# Mutating a minibinder against a bacterial ABC transporter ATPase

Target, a bacterial ABC transporter ATPase: MNYKELPDHSRVWIYQSSRELSDKELTHIQQLGQHFIDNWATHGKALKASLDVFHKRFIVLFADEMAVKASGCSIDSSVHFFKELEGVFDIQLFDRMQIAFKDPSTGEITTKAMHQLVEEVEKGELPNDLKIFNNLVDTKEEFENKWEVPLMESWLAQSLQNTKS

Starting minibinder: MDWLALGRSLMEEYRRDAPRMSRATKEELERLFRRAKAELEKGSLEGRVLAVAIKHTIMKIRRNM

Structure prediction before any mutation:
Amino acid sequence: MNYKELPDHSRVWIYQSSRELSDKELTHIQQLGQHFIDNWATHGKALKASLDVFHKRFIVLFADEMAVKASGCSIDSSVHFFKELEGVFDIQLFDRMQIAFKDPSTGEITTKAMHQLVEEVEKGELPNDLKIFNNLVDTKEEFENKWEVPLMESWLAQSLQNTKS
Amino acid sequence: MDWLALGRSLMEEYRRDAPRMSRATKEELERLFRRAKAELEKGSLEGRVLAVAIKHTIMKIRRNM
Repeated sequence: MNYKELPDHSRVWIYQSSRELSDKELTHIQQLGQHFIDNWATHGKALKASLDVFHKRFIVLFADEMAVKASGCSIDSSVHFFKELEGVFDIQLFDRMQIAFKDPSTGEITTKAMHQLVEEVEKGELPNDLKIFNNLVDTKEEFENKWEVPLMESWLAQSLQNTKS
Repeated sequence: MDWLALGRSLMEEYRRDAPRMSRATKEELERLFRRAKAELEKGSLEGRVLAVAIKHTIMKIRRNM
């Protein structure tokens, strides 16, 4: 199932690879992902879900939870699947403190520790309107509309505000 | 901003909600809290970023409980 066929309220989990994935790796991940999706269930009911890869770097799981809600056990099994991907492809998928952004000079997607990025913006070494990927988006609607945003429109901007007012 | 007070408030929220979280979620948040506490006690920028990241992670989890 293509993620575009899922409703806008569908829940989203974004897993960011530590490196860009090759075209062969993308094909293998999609095959393994389809097998996982075909067997992903809660209380014996199949989840209405898809797994898709974006920008050769983000492995994204979608589920229509109004159809079938993922249990804690179903969520733990998805975590196990992504941990297996780490081993198969020799990548990191769980480093929550690495943020992806578009390099303003090249337009290419790269990553940096979040605190380093914030520091460089505070010092004026990177622009305030730097485009980042907000991997904390929760729904498909947010993924489509608020995933790639200027840093100042993201939750990360709260760490830049040294407001004394 | 009193960043230490924010960190303490987030820990109180976490403790209240933790019994309803999956094991994987609790393990991840506890690693983040340990690092955030150490960095906030130093007054580092990393501590501030960790505190904001934890805040928004908890908000996302709560919406999906």

All structures and binding effects here are computed, and however plausible, none has been measured.

## A24M/R48I

Binder Ala24 rests against target Val79, while binder Arg48 forms a salt bridge with target Glu122. Against the starting design, A24M/R48I is predicted to be strongly deleterious. No reliable bound structure emerges. Isoleucine cannot pair with a carboxylate, and methionine may crowd position 24.

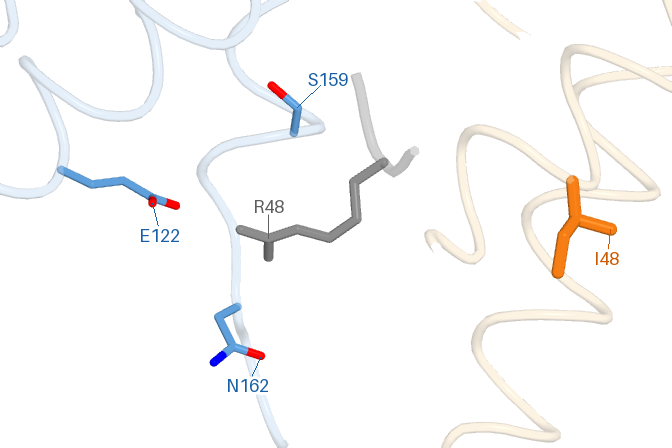
R48I overlaid on the earlier pose near Glu122 and Ser159, with the old side chain gray, the new one orange and target residues blue. These views use one predicted model apiece and draw its polar contacts as dashes; the text goes by what most predictions agree on, which may be fewer bonds.

## E28Y/V49M

Binder Glu28 pairs with target Arg96, and binder Val49 sits among target Met97, Met114, His115 and Val118. This candidate is computed to be highly unfavorable. Its placement is uncertain, but tyrosine gives up the charge pair and methionine may overfill the valine's site.

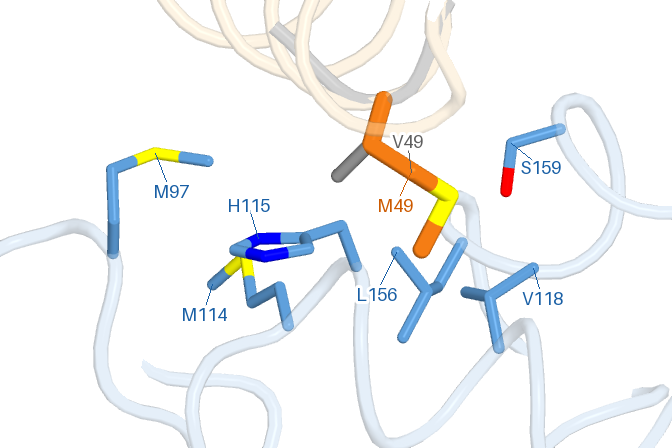
V49M overlaid on the earlier pose among Met97, Met114, His115 and Val118.

## K55L/R63V

Binder Lys55 hydrogen-bonds to target Gln158, and binder Arg63 makes a salt bridge with target Asp138. Replacing both is predicted to be severely deleterious. The complex cannot be modelled reliably, perhaps because neither hydrocarbon side chain can serve these polar partners.

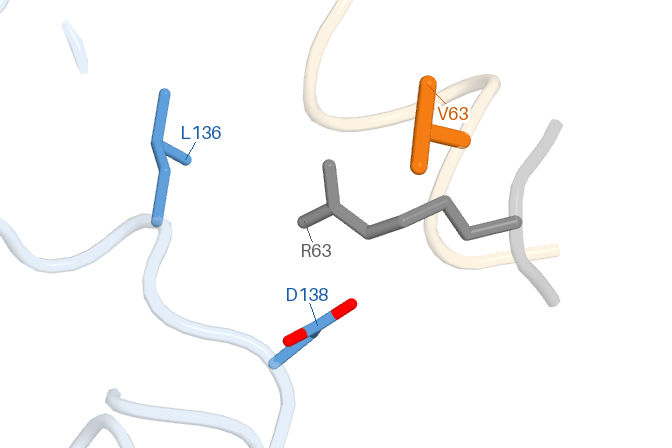
R63V beside Leu136 and Asp138.

## E28L/L45H

Here binder Glu28, the partner of target Arg96, changes along with binder Leu45, which lies against target His115, Val118 and Glu119. The result is computed to be very unfavorable. No dependable pose is found; losing a salt bridge and making a hydrophobic contact polar could both contribute.

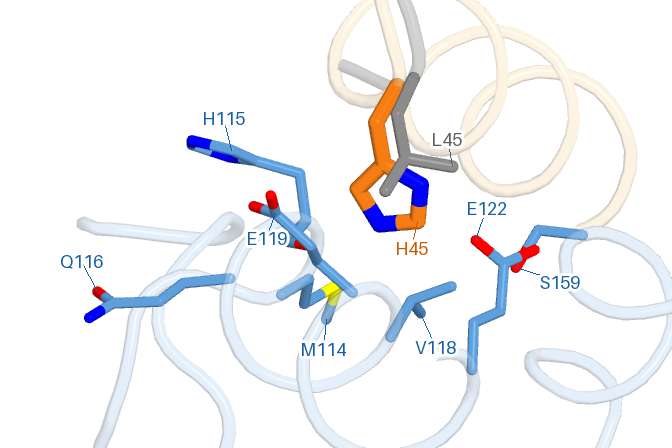
L45H overlaid on the earlier pose near His115, Val118 and Glu119.

## L50Y/R63G

Binder Leu50 touches target Met97, and binder Arg63 pairs with target Asp138. L50Y/R63G is predicted to be deleterious, and its binding mode is unresolved. Tyrosine may be too bulky, while glycine removes the charge and tends to destabilize helices.

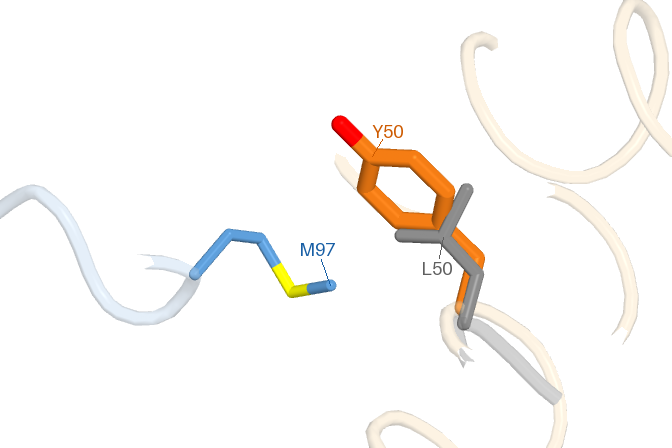
L50Y next to Met97.

## A24S/N64R

Binder Ala24 contacts target Val79. Binder Asn64, near the end of helix 3, touches target Arg11 and hydrogen-bonds to Asp138. The pair of mutations is computed to be strongly favorable, and this candidate becomes the best design so far.

Ser24 keeps the Val79 contact and adds side-chain and backbone hydrogen bonds with target Asp76. Arg64 forms salt bridges with target Glu65 and Asp138 and backbone hydrogen bonds with Lys69 and Asp138, while binder Arg63 switches to target Glu142. These gains plausibly outweigh placing Arg64 near the positive Arg11, though neither mutation can be credited alone.

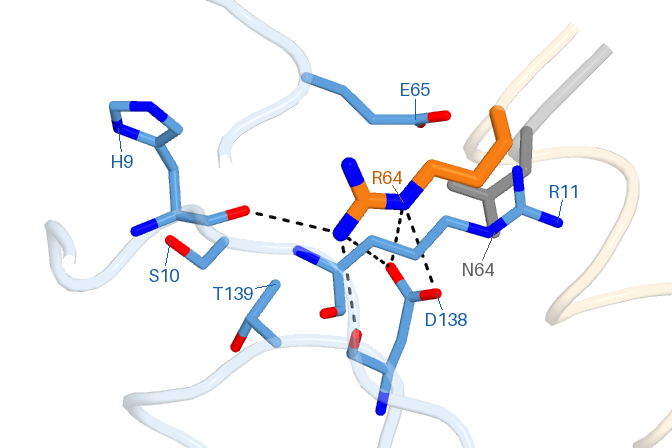
N64R among Arg11, Glu65 and Asp138.

## S22M/L50F

Binder Ser22, in a loop, nestles against target Gly72 and Ile75 and hydrogen-bonds to Asp76; binder Leu50 meets target Met97. Compared with the best design so far, the candidate is predicted to be strongly deleterious. It has no trustworthy pose. Both replacements are larger, and methionine lacks serine's hydroxyl.

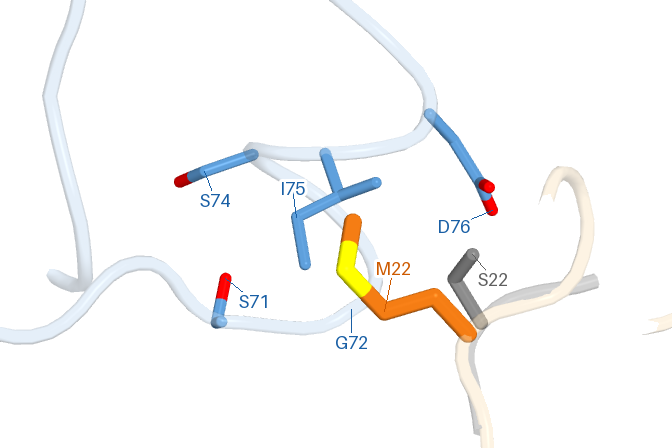
S22M overlaid on the earlier pose near Gly72, Ile75 and Asp76.

## S22A/R63T

These mutations replace binder Ser22, bonded to target Asp76, and binder Arg63, which touches target Asp138 and pairs with Glu142. Together they are computed to be highly unfavorable. Ala22 still meets target Gly72 and Ile75 but loses the hydrogen bond, and Thr63 only grazes Asp138. A new backbone bond from binder Arg23 to Asp76 apparently cannot compensate.

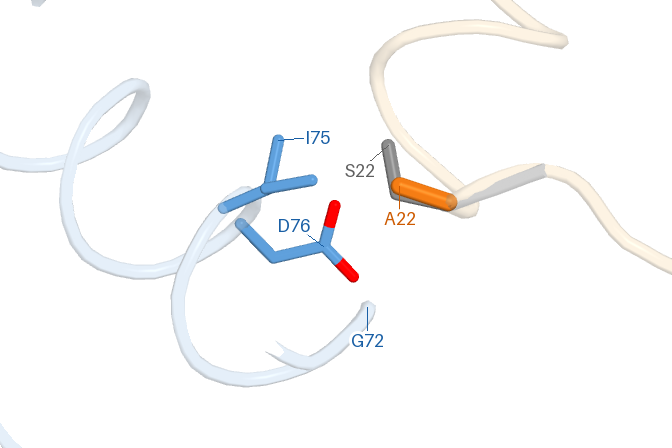
S22A beside Gly72, Ile75 and Asp76.

## R34E/R64N

Binder Arg34 has no lasting target contact, whereas binder Arg64 bridges target Glu65 and Asp138. R34E/R64N is predicted to be severely deleterious. Glu34 also stays out of the interface, and Asn64 offers hydrogen bonds but no salt bridges. This points to the charge at 64, although an indirect effect of Glu34 remains possible.

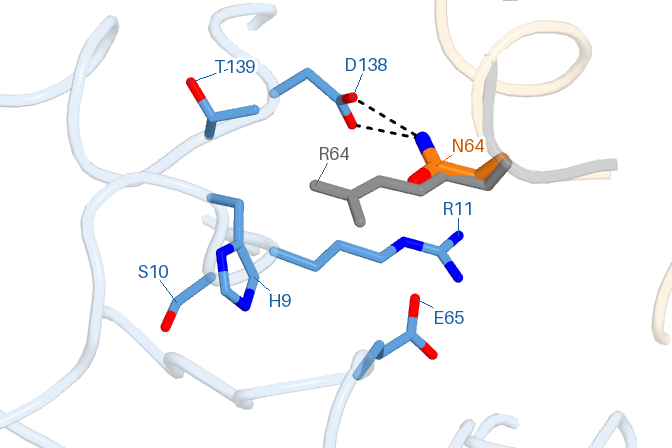
R64N among Arg11, Glu65 and Asp138.

## L45I/A53Y

Binder Leu45 lies against target His115, Val118 and Glu119, and binder Ala53 touches only target Trp155. This combination is predicted to be highly beneficial. It is carried forward, with Ser24 and Arg64, as the best design so far.

Ile45 keeps the same partners, while Tyr53 spans target Arg96, Met97, Leu136 and Trp155. Binder Val49 trades target Met97 and His115 for Trp155. The ring probably fills space that alanine left empty, but its contribution is not separated from that of Ile45.

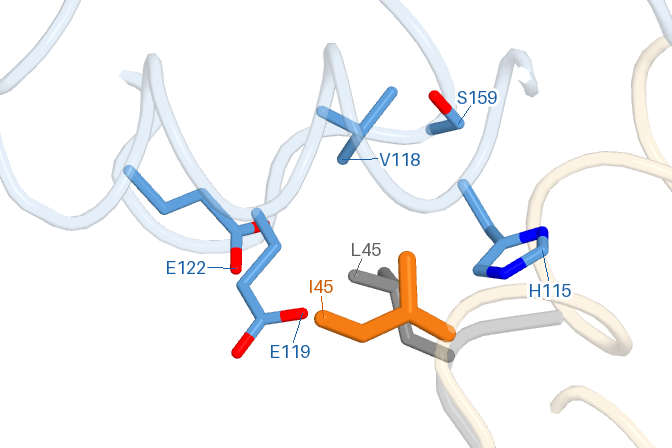
L45I against His115, Val118 and Glu119.

## S24M/V49I

Binder Ser24 hydrogen-bonds to target Asp76, and binder Val49 now sits among target Met114, Val118, Trp155 and Leu156. The candidate is computed to be very unfavorable. Met24 abandons Asp76 and Val79 for target Arg96, while Ile49 keeps its neighbors and adds His115. The lost hydrogen bonds are a likely cost, and crowding at 49 is possible.

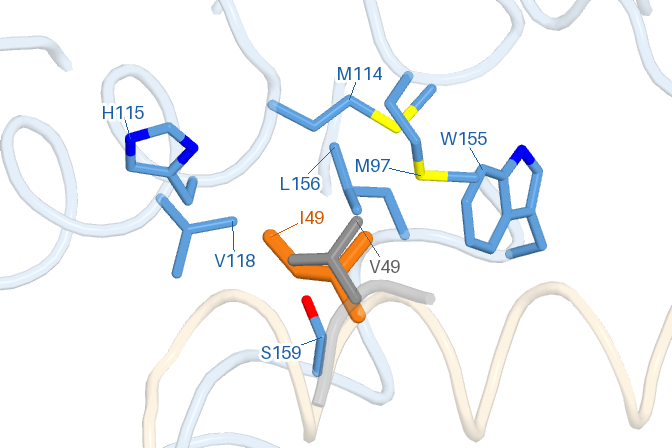
V49I among Met114, His115, Val118, Trp155 and Leu156.

## R35L/Y53L

Binder Arg35 only brushes target Met97, while binder Tyr53 covers target Arg96, Met97, Leu136 and Trp155. Changing both to leucine is predicted to be strongly deleterious. With no reliable complex to inspect, one can only suspect that leucine covers this patch less well than the ring.

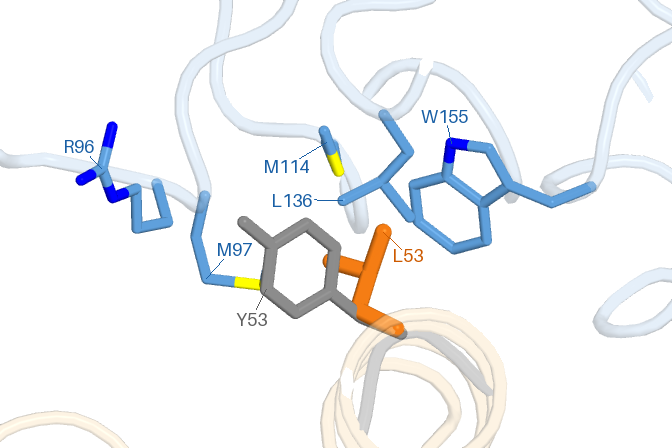
Y53L overlaid on the earlier pose near Arg96, Met97, Leu136 and Trp155.

## Y53H/R64K

Binder Tyr53 occupies the patch by target Trp155, and binder Arg64 pairs with target Glu65 and Asp138. Y53H/R64K is computed to be unfavorable. His53 keeps tyrosine's partners with a smaller, more polar ring. Lys64 retains the Asp138 salt bridge but misses Glu65, suggesting that arginine's broad guanidinium group matters beyond its charge.

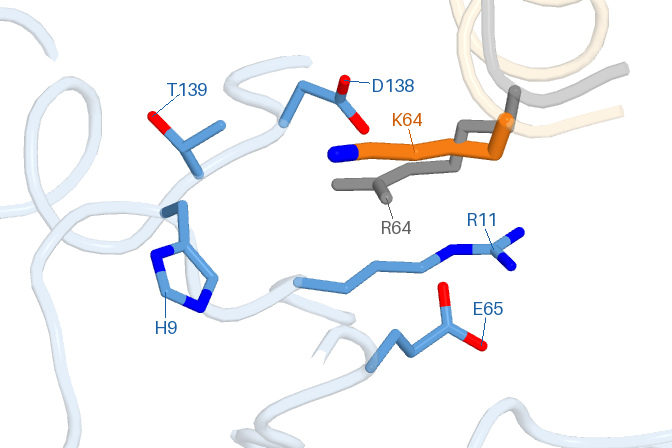
R64K near Arg11, Glu65 and Asp138.

## E28N/Y53R

Binder Glu28 and Tyr53 both contact target Arg96, the former through a salt bridge. Their replacement is predicted to be highly deleterious. Asn28 touches Arg96 without pairing with it. Arg53 hydrogen-bonds to its backbone but loses target Met97 and brings like charges together, so the electrostatics probably suffer twice.

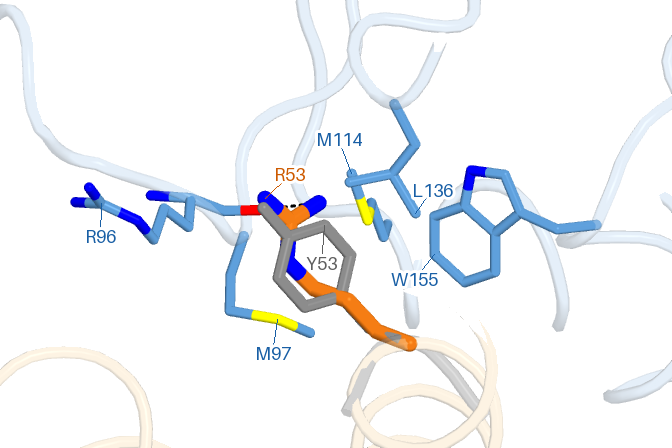
Y53R among Arg96, Met97, Leu136 and Trp155.

## E28A/V52H

Binder Glu28 pairs with target Arg96, and binder Val52 rests on target Trp155, Gln158 and Ser159. This candidate is computed to be strongly unfavorable. The model cannot place it with confidence. Alanine removes the salt bridge, and histidine may fit poorly where a compact valine sat.

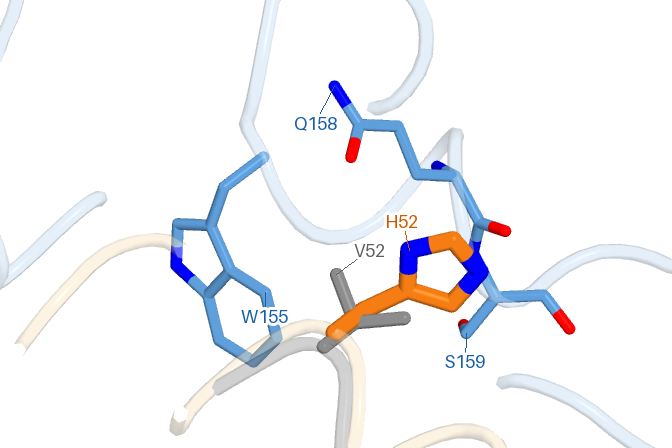
V52H overlaid on the earlier pose near Trp155, Gln158 and Ser159.

## E28R/R63M

Two salt bridges are involved: binder Glu28 with target Arg96, and binder Arg63, now with target Asp138. The mutations are predicted to be severely deleterious. Arg28 faces a like charge, Met63 makes no persistent contact, and binder Arg64 loses target Glu65. A new pairing of binder Lys60 with target Glu142 seems too little to offset this.

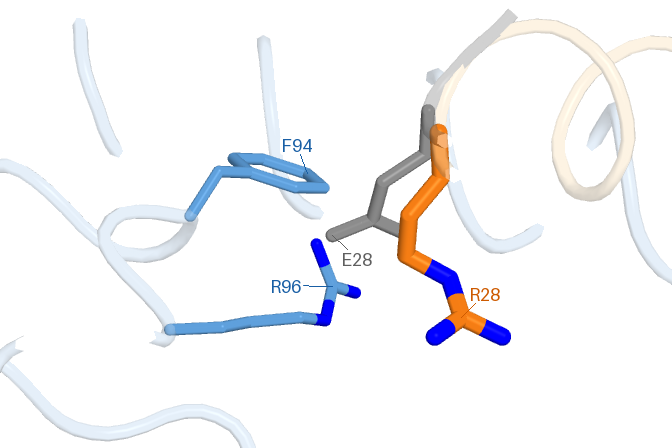
E28R beside Phe94 and Arg96.

## R23A/L50M

Binder Arg23 makes only glancing contact with target Asp76, and binder Leu50 touches target Met97. R23A/L50M is predicted to be neutral, so it is not adopted. Both contacts persist. Arg23 appears dispensable, and flexible methionine seems an adequate substitute for leucine.

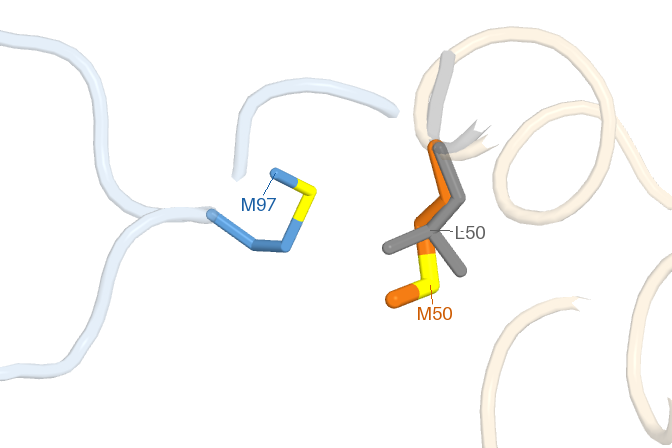
L50M next to Met97.

## E28K/K60R

Binder Glu28 pairs with target Arg96, while binder Lys60 leans on target Asp138. The candidate is computed to be unfavorable. Arg60 gains a salt bridge with Asp138 and a hydrogen bond to the target's Val12 backbone, but approaches target Arg11. Lys28 turns attraction to Arg96 into repulsion, which may outweigh those gains.

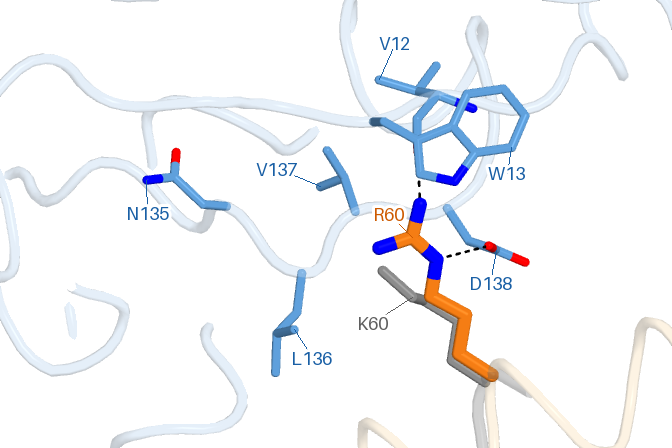
K60R near Val12, Leu136, Val137 and Asp138.

## S24A/Y53A

Binder Ser24 bonds to target Asp76, and binder Tyr53 spreads across the patch by target Trp155. Returning both to alanine is predicted to be deleterious. Ala24 hardly reaches Asp76 or Val79, Ala53 loses target Arg96 and Leu136, and binder Ser22 slips off target Gly72 and Ile75. At least one of the two replaced side chains therefore seems to help.

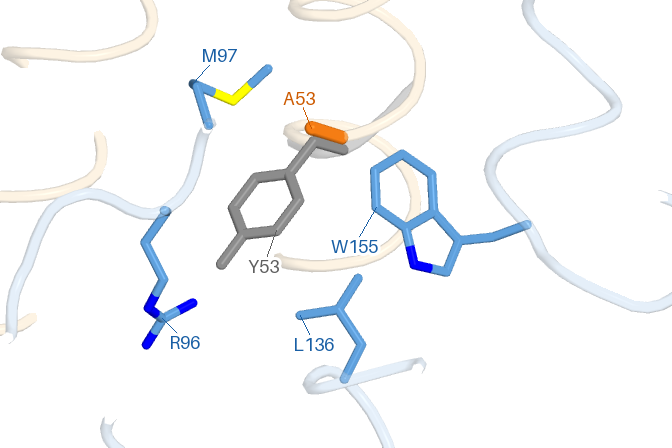
Y53A near Arg96, Met97, Leu136 and Trp155.

## What this target wants from a binder

The best design overall carries A24S/L45I/A53Y/N64R. Its modelled interface is confident, and it is computed to be much more favorable than the start.

Final sequence: MDWLALGRSLMEEYRRDAPRMSRSTKEELERLFRRAKAELEKGSIEGRVLAVYIKHTIMKIRRRM

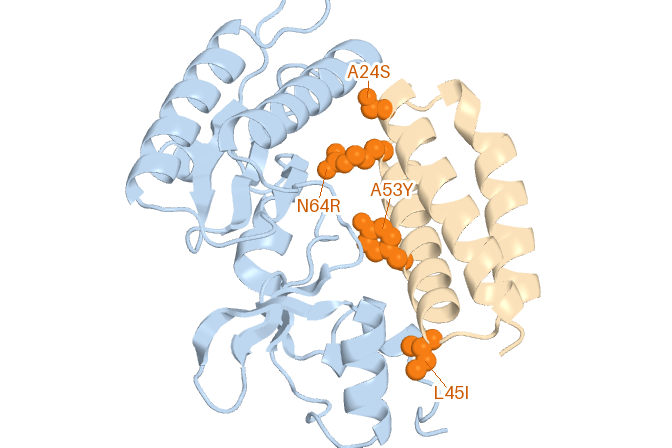
The final complex, with the target pale blue, the binder pale orange and side chains that differ from the start as orange spheres.

Because mutations came in pairs, preferences at single positions are inferences. Along binder helix 3, the predictions favor compact hydrophobic residues: isoleucine or leucine at 45 against target His115 and Val118, valine at 49 and 52 beside target Trp155, and leucine or methionine at 50 against target Met97. Position 53 has room for more, and tyrosine fares best there.

Around this core, the predictions favor matched polar groups. These are small serines at binder 22 and 24 near target Asp76, glutamate at 28 for target Arg96, and arginines at 63 and 64 for the target's acidic patch around Asp138 and Glu65. The binder also retains Arg48 for target Glu122, and Lys55 and His56 for target Gln158.

The predictions argue against bulk at binder 22, 24, 49 and 52, aromatic rings at 50, and hydrophobic replacements for charged contacts. The most repeated warning concerns the charge pairs: every candidate that gives up binder Glu28 or Arg63 is computed to be unfavorable.